# Binding a strand edge of dTDP-4-dehydrorhamnose 3,5-epimerase

The binder covered a surface of dTDP-4-dehydrorhamnose 3,5-epimerase made mostly of beta strands. It offered an exposed strand edge for backbone pairing and a patch of aliphatic side chains, bordered by glutamates, lysines and tyrosines. All structures and outcomes described here were computed rather than measured, so a higher score means only better predicted binding.

Target sequence: MPFEFENLGMGIILIKPKVFPDKRGFFLEVFKSEDFTKMRIPNVIQTNMSFSRKGVVRGLHYQRTPKEQGKIIFVPKGRILDVAVDVRKSSPTFGKYVKAELNEENHYMLWIPPGFAHGFQALEDSIVIYFITHNEYSPPHERCISYSYIDWPIKEVIISDKDLQCPSLEKAEVFD

Starting design, a 63-residue minibinder: MIIVEVYVKVYRDKKTGHLIEAKIIIYEVEKNGKTELRAKITEKDLETGEVKIREKFLRILKN

The predicted pose of the binder on its target:
């Protein structure tokens, strides 16, 4: 079994690949359609990559209906605090969130279903791979909530002007 | 029980050098007519598989 799947609540799944080390380094499988489909994680339709310097925050982002996205977040290099905020207005956990450290040492990945605002802070210079499900990138459907909803561990935040302008949760166009 | 926050982190134990996974679930629960905020902390030694679980009372949220 090349993956352990741990439900963290709210539909968020922590994905732990099996790592096969040897004298050359290590090998692991990152995505496997059959195993992921059993966990209700649909196939990946778009894959993105970012590099973020230490202290950078990206988020908190989602795409609105009908272009909502699921995401699998993987960190092949560096270390991030990855965050998913429940932005489904009728959910019993609306406004609640999951945080997970994802890094090159633990190899953990996070499955974030549609209905969540996603962001992270780079705790080191980091490469982040986003495996996107459901819908491809659609600029007219991009929405966000303010990064300040989360108390980030590195207080000197580096953030884009676009992300800095995101509304509060109370004012944002959310799901439901 | 309503989950408020889940936090998963991994750190090195200073005594053993082993990677430890901590999962911290903060949740609300109704007890004796009051809403309590509690934490469940699960620590797993990723090298030995040993698991320690503890719960903490944090505070009363409302009267």
């Amino acid at each position: 079994m090349p993956f352990e799947f741990e439900n963290l609540g709210m539909g968020i799944i922590l994905i732990k690949p099996k790592v096969f080390p040897d004298k050359r380094g290590f090998f692991l499988e990152v995505f496997k359609s059959e195993d992921f489909t059993k966990m209700r994680i649909p196939n990946v339709i778009q894959t993105n990559m970012s590099f973020s310097r230490k202290g950078v925050v990206r988020g908190l982002h989602y795409q609105r209906t009908p272009k909502e996205q699921g995401k699998i977040i993987f960190v092949p290099k560096g270390r991030i605090l990855d965050v998913a905020v429940d932005v489904r207005k009728s959910s019993p956990t609306f406004g609640k969130y999951v945080k997970a450290e994802l890094n090159e040492e633990n190899h953990y990945m996070l499955w974030i279903p549609p209905g969540f605002a996603h962001g992270f802070q780079a705790l080191e210079d980091s490469i982040v791979i986003y495996f996107i499900t459901h819908n491809e990138y659609s600029p007219p459907h991009e929405r966000c909530i303010s990064y300040s909803y989360i108390d980030w561990p590195i207080k000197e935040v580096i953030i884009s002007d676009k992300d800095l302008q995101c509304p509060s949760l109370e004012k944002a166009e959310v799901f439901d | 029980m309503i989950i408020v926050e889940v936090y998963v982190k991994v750190y090195r134990d200073k005594k053993t050098g082993h990677l430890i996974e901590a999962k911290i679930i903060i949740y609300e629960v109704e007890k004796n007519g009051k809403t309590e905020l509690r934490a469940k902390i699960t620590e797993k030694d990723l090298e030995t598989g040993e698991v320690k679980i503890r719960e903490k009372f944090l505070r009363i949220l409302k009267n």

In the starting model, the binder's first strand extended the target's sheet, with binder Val4, Val6 and Val8 making backbone hydrogen bonds along target Tyr97, Lys99 and Glu101. The second strand added side-chain contacts alongside. Each mutant was made from, and compared with, the best design at that point, called the incumbent. All substitutions were in the binder, and target residues are identified as such.

## The first and second strands

The first mutant, Lys23 to Leu with Leu46 to Val, scored below the starting design. Lys23, on the second strand, had formed a salt bridge with target Glu6, whereas leucine only grazed target Glu6 and Leu8. Loop position 46 brushed target Tyr108 with either side chain. A charge pair had apparently been surrendered for little nonpolar contact, though the loop change may also have contributed.

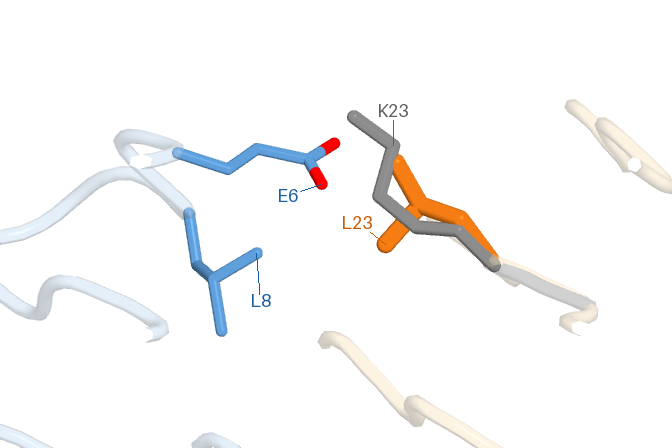
Lys23 to Leu beside target Glu6 and Leu8, with the old side chain in gray, the new one in orange and target residues in blue. These views use one predicted model apiece and draw its polar contacts as dashes; the text follows the consensus of the predictions, so the two can differ.

Tyr7 to Leu with Glu21 to Gln scored far below the incumbent. On the first strand, Tyr7 had rested against target Leu81 and Lys99 and hydrogen-bonded to target Glu101; leucine kept only the lysine contact. On the second, glutamine replaced an awkward closeness of like charges at target Glu6 with a hydrogen bond, and still hydrogen-bonded to target Tyr108. However, it no longer lay snugly against that ring, and the salt bridge to target Lys16 became a neutral hydrogen bond. Any relief from repulsion seemed to be outweighed by the losses at one or both positions.

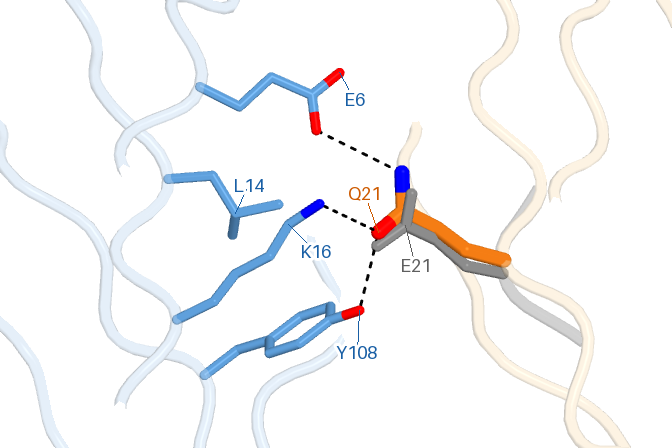
Glu21 to Gln among target Glu6, Leu14, Lys16 and Tyr108.

Changing Tyr7 to Arg and Lys9 to Val also put the score far below the incumbent's. The mutant could not be placed reliably on the target, so its contacts were unknown. Both original side chains had met target Glu101. Arginine might pair with that glutamate, but it would also bring positive charge close to target Lys99, while valine lacked the reach and charge of Lys9.

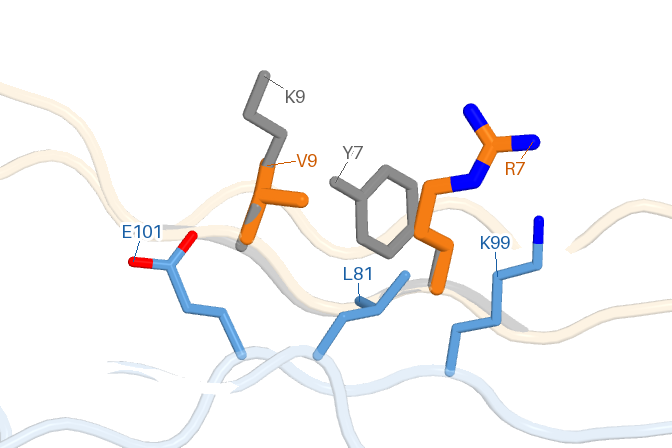
Tyr7 to Arg and Lys9 to Val, with target Leu81, Lys99 and Glu101.

Val8 to Ile, paired with Lys9 to Leu, scored far below too, and gave no dependable binding geometry. Val8 had nestled among target Leu8, Leu14 and Ala100 while its backbone bonded to the target strand. An extra carbon there could have hindered close pairing, and leucine removed a positive charge beside target Glu101. The two effects could not be separated.

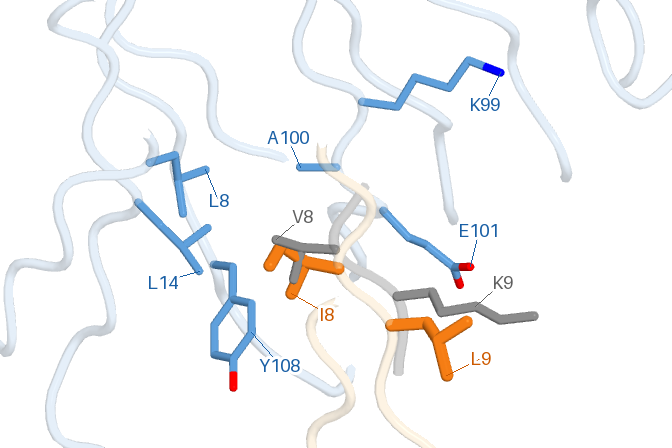
Val8 to Ile and Lys9 to Leu near target Leu8, Leu14, Ala100 and Glu101.

## The patch around target Leu8

With Lys23 to Ile and Arg38 to Trp, the design scored above the incumbent and replaced it. Isoleucine gave up the salt bridge but settled against target Glu6 and Leu8, which leucine had only skimmed. Its branch close to the backbone suits a beta strand and may have presented its nonpolar surface better. Position 38, on the third strand, made no consistent contact before or after, although an indirect contribution from tryptophan remained possible. Elsewhere, Val8 reached target Tyr108 and Lys44 gained a salt bridge with target Glu4, while Glu5 ceased to lie against target Lys99.

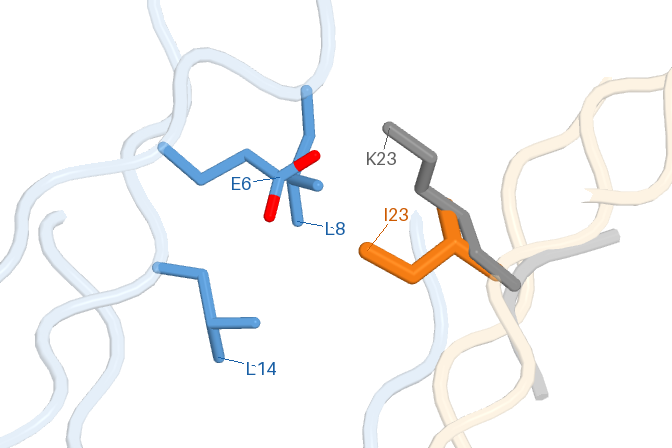
Lys23 to Ile beside target Glu6, Leu8 and Leu14.

Ile3 to Met and Val8 to Leu together scored far below this new incumbent, with the binder's position left uncertain. Ile3 had touched target Met10, and Val8 now sat among target Leu8, Leu14, Ala100 and Tyr108. Both replacements were hydrophobic, but both gave up beta branching and changed the side chain's shape. Nonpolar character alone was evidently not enough for at least one of these first-strand positions.

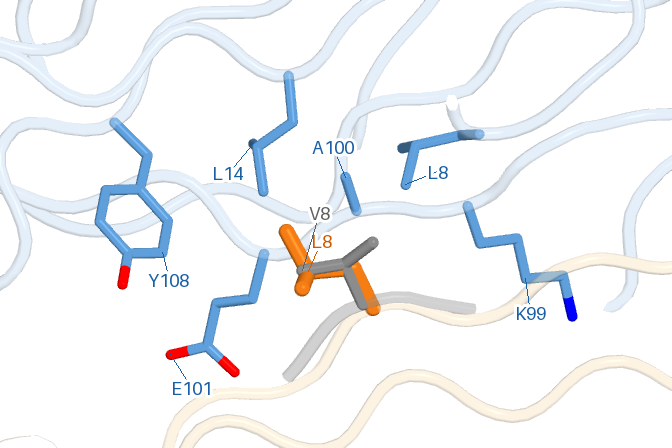
Val8 to Leu with target Leu8, Leu14, Ala100 and Tyr108.

The mutant carrying Ile3 to Tyr and Glu5 to Asp scored far below the incumbent. No trustworthy complex emerged. Glu5 had lain along target Tyr97, hydrogen-bonded to it and formed a salt bridge with target Lys99. Aspartate kept the charge but was perhaps too short for those partners, and it favors strands less. The bulky ring introduced near target Met10 was another possible cause.

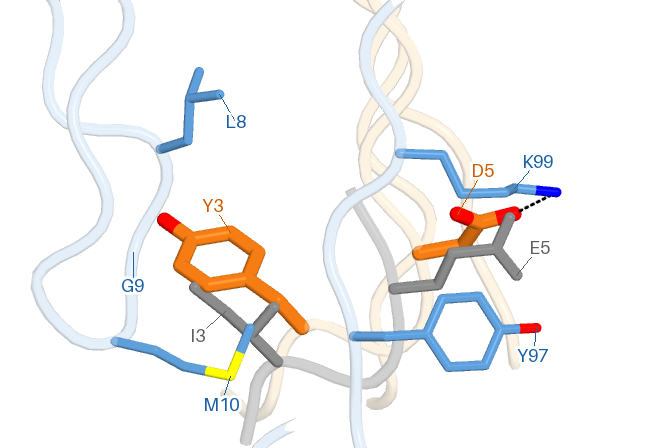
Ile3 to Tyr and Glu5 to Asp, with target Met10, Tyr97 and Lys99.

Far below as well was the score for Val6 to Trp with Val8 to Tyr, which yielded no credible docking arrangement. Val6 had fitted against target Leu8 and Val98, on the same face of the first strand as Val8. Large aromatic rings in place of these compact side chains probably left the two backbones too little room to meet.

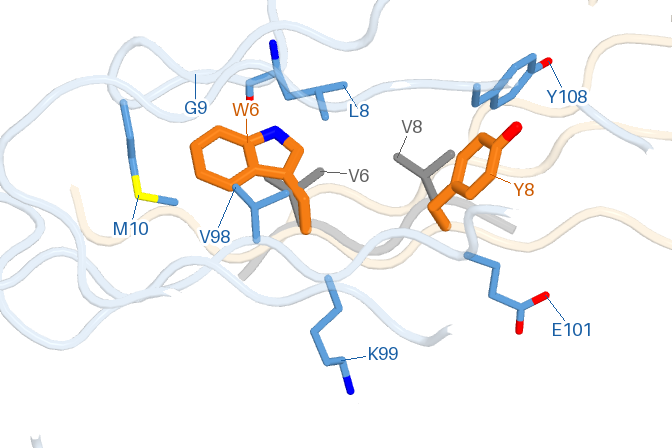
Val6 to Trp and Val8 to Tyr, laid onto the earlier design's pose, near target Leu8, Val98, Glu101 and Tyr108.

## The rim near target Asn106 and the strand beside it

Leu19 to Arg combined with Glu55 to Lys scored above the incumbent and was carried forward. Leu19, on the second strand, had no regular partner on the target, and arginine came only into glancing contact with target Glu105 and Asn106. Position 55, on the fourth strand, stayed clear of the interface. Glu5 regained its close fit against target Lys99. Both substitutions made the binder more positive, which might have suited nearby target glutamates, but the contacts offered only a weak explanation.

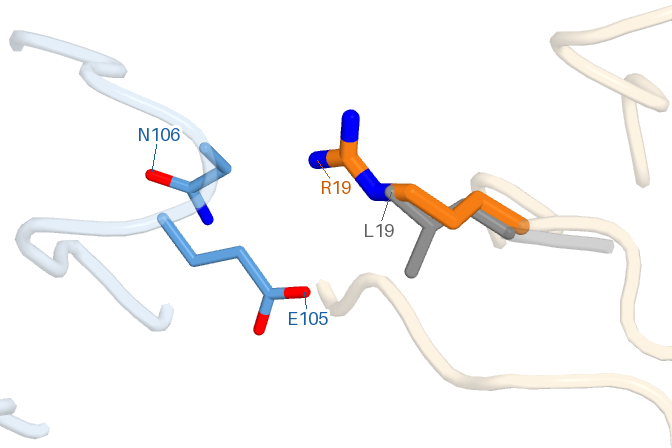
Leu19 to Arg near target Glu105 and Asn106.

The next pair, Ala22 to Val and Ile25 to Thr, scored above that design and became the incumbent. Neither second-strand position engaged the target consistently, before or after. The visible gain was on the first strand, where Val10 added target Asn106 to its contact with target Tyr108. Valine favors strands more than alanine does, so a better-supported binder sheet was one plausible reason, though neither substitution was tested alone.

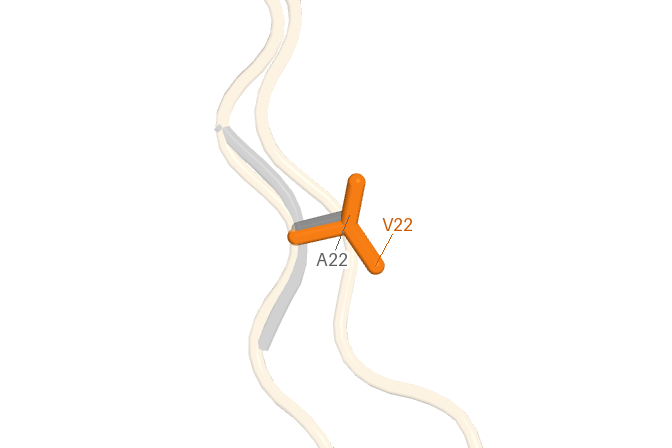
Ala22 to Val, with no target residue close enough to be drawn.

Substituting Glu5 to Arg and Arg19 to Asn sent the score far below the incumbent's. Arg5 still lay against target Tyr97, but the hydrogen bond to it and all contact with target Lys99 were gone. Tyr7 also came away from that lysine. Position 19 had no lasting contact in either model. Reversing the charge beside a target lysine was the more obvious liability, although losing Arg19 could have added to it.

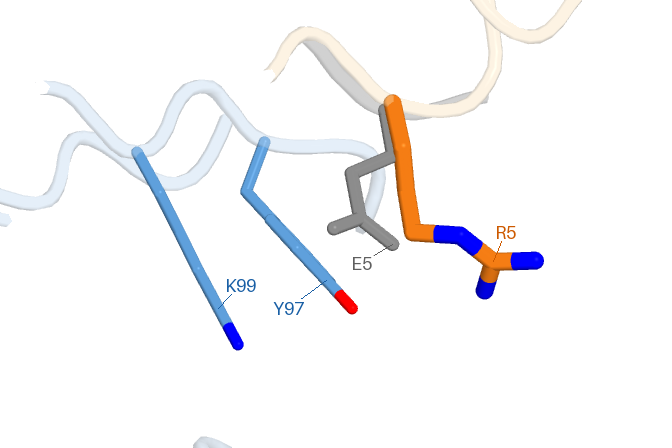
Glu5 to Arg beside target Tyr97 and Lys99.

Val6 to Met with Val10 to Gln likewise scored far below, and the prediction did not settle on a binding mode. Methionine put a long, flexible chain where valine had fitted against target Leu8 and Val98. Glutamine put a polar one where valine had met target Asn106 and Tyr108. Either could have loosened the fit of the first strand.

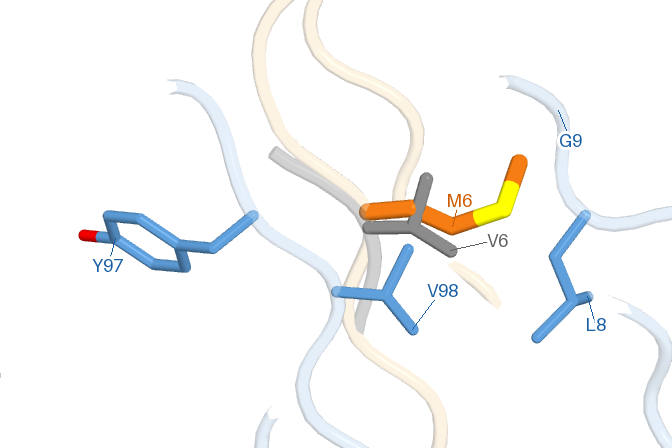
Val6 to Met with target Leu8, Gly9, Tyr97 and Val98.

## The flank around target Glu4 and Glu6

For Ile23 to Ala with Lys44 to Glu, the score fell far below the incumbent's, and no convincing placement was found. Alanine was probably too small to preserve the isoleucine's contact with target Leu8. On the third strand, Lys44 had paired with target Glu4, so glutamate would be expected to turn an attraction into a repulsion.

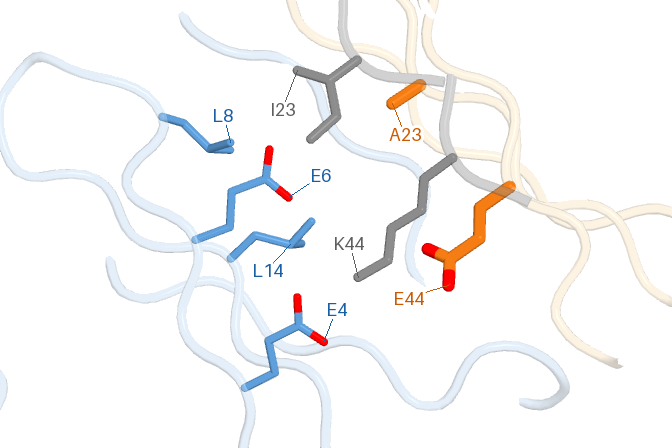
Ile23 to Ala and Lys44 to Glu, with target Glu4, Glu6, Leu8 and Leu14.

Glu21 to Ala alongside Lys44 to Val scored far below the incumbent, again without a well-defined complex. These short nonpolar side chains could sustain neither the salt bridge from Glu21 to target Lys16 nor that from Lys44 to target Glu4. Alanine also could not reproduce the hydrogen bond to target Tyr108. As with glutamine, removing the negative charge near target Glu6 did not rescue the mutant.

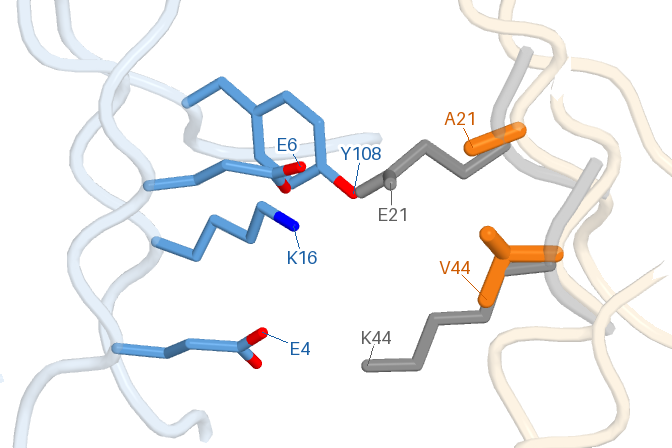
Glu21 to Ala and Lys44 to Val, laid onto the earlier design's pose, with target Glu4, Glu6, Lys16 and Tyr108.

Arg19 to Leu and Ile23 to Lys, which restored the starting residues at both positions, scored far below the incumbent. Lys23 recovered its salt bridge with target Glu6 at the expense of the contact with target Leu8, and Ile3 touched target Met10 again. Position 19 held no persistent contact either way. The result was consistent with well-fitted nonpolar contact being worth more than a salt bridge at position 23, but Arg19 had been removed at the same time.

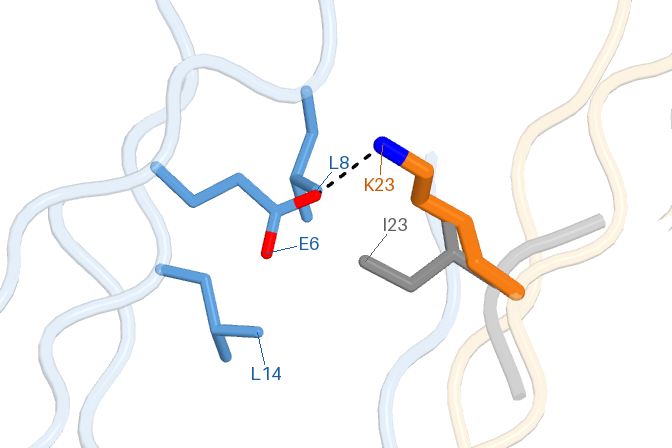
Ile23 to Lys beside target Glu6, Leu8 and Leu14.

## The pairing at target Lys99 and Glu101

The combination of Val8 to Ile and Arg19 to Leu scored far below the incumbent. Ile8 kept the backbone hydrogen bonds and the contacts with target Leu8, Leu14 and Ala100, but lost target Tyr108. Tyr7 lost its hydrogen bond to target Glu101, and Ile23 parted from target Leu8, while Leu19 merely brushed target Glu105. This pattern suggested that the larger residue at position 8 had nudged its neighbors out of place, though the change at position 19 may have shared responsibility.

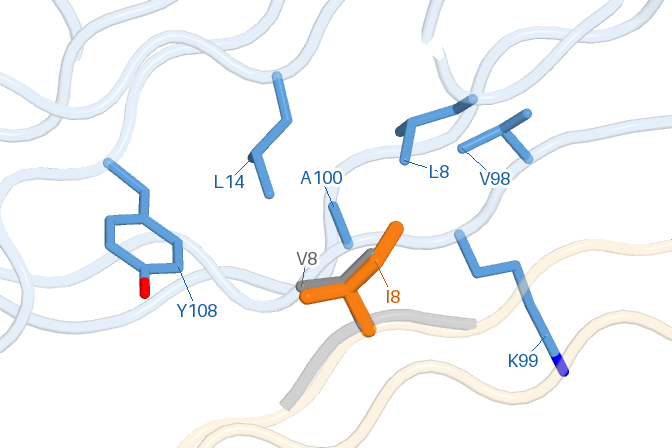
Val8 to Ile among target Leu8, Leu14, Ala100 and Tyr108.

Tyr7 to Phe with Lys44 to Tyr scored below the incumbent. Phenylalanine stayed against target Lys99 but had no hydroxyl to offer target Glu101. Tyr44 found no stable partner to replace the salt bridge with target Glu4, and Val8 lost touch with target Leu14. The drop was smaller than for the mutants with leucine or arginine at position 7, hinting that the ring itself was useful, although their accompanying substitutions differed.

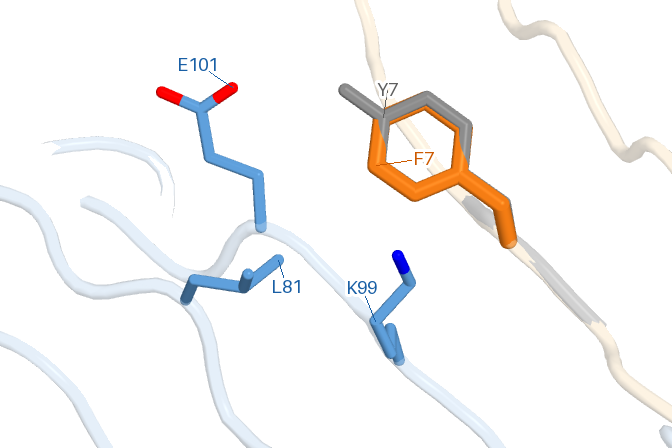
Tyr7 to Phe with target Leu81, Lys99 and Glu101.

## The whole interface

The best design was the incumbent established by Ala22 to Val and Ile25 to Thr, which also carried Lys23 to Ile, Arg38 to Trp, Leu19 to Arg and Glu55 to Lys. It scored far above the starting design, and its interface was predicted with confidence.

Final design: MIIVEVYVKVYRDKKTGHRIEVIITIYEVEKNGKTELWAKITEKDLETGEVKIRKKFLRILKN

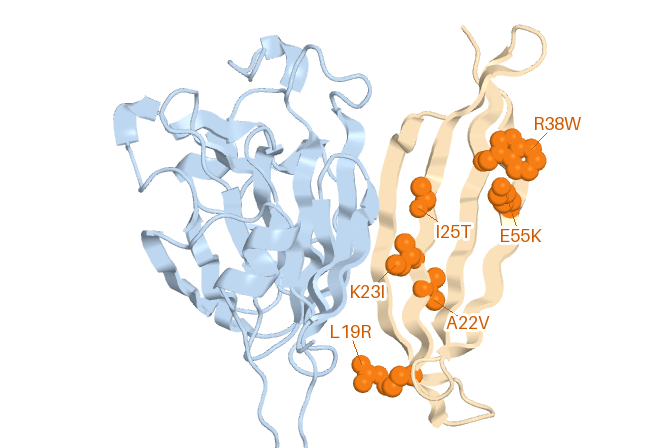
The final complex, with the target in pale blue, the binder in pale orange and side chains that differ from the start as orange spheres.

Because substitutions always came in pairs, preferences at single positions remained inferences. The predictions favored a binder strand paired with target Tyr97, Lys99 and Glu101, carrying compact, beta-branched side chains on one face. Val4 met target Lys96, Val6 met target Leu8 and Val98, Val8 sat among target Leu8, Leu14, Ala100 and Tyr108, and Val10 met target Asn106 and Tyr108. On the other face, they favored long polar side chains: Glu5 for target Tyr97 and Lys99, Tyr7 with its ring against target Lys99 and its hydroxyl at target Glu101, and Lys9 beside that glutamate.

Next to this strand, the models preferred Glu21 for target Lys16 and Tyr108, Ile23 against target Leu8, and Lys44 opposite target Glu4. Arg19 also appeared worth keeping despite its slight contact, since every mutant that removed it scored far below the incumbent. The predictions argued against enlarging the valines at positions 6, 8 and 10, shortening or reversing the acid at position 5, replacing Tyr7, or removing the charges at positions 9, 21 and 44.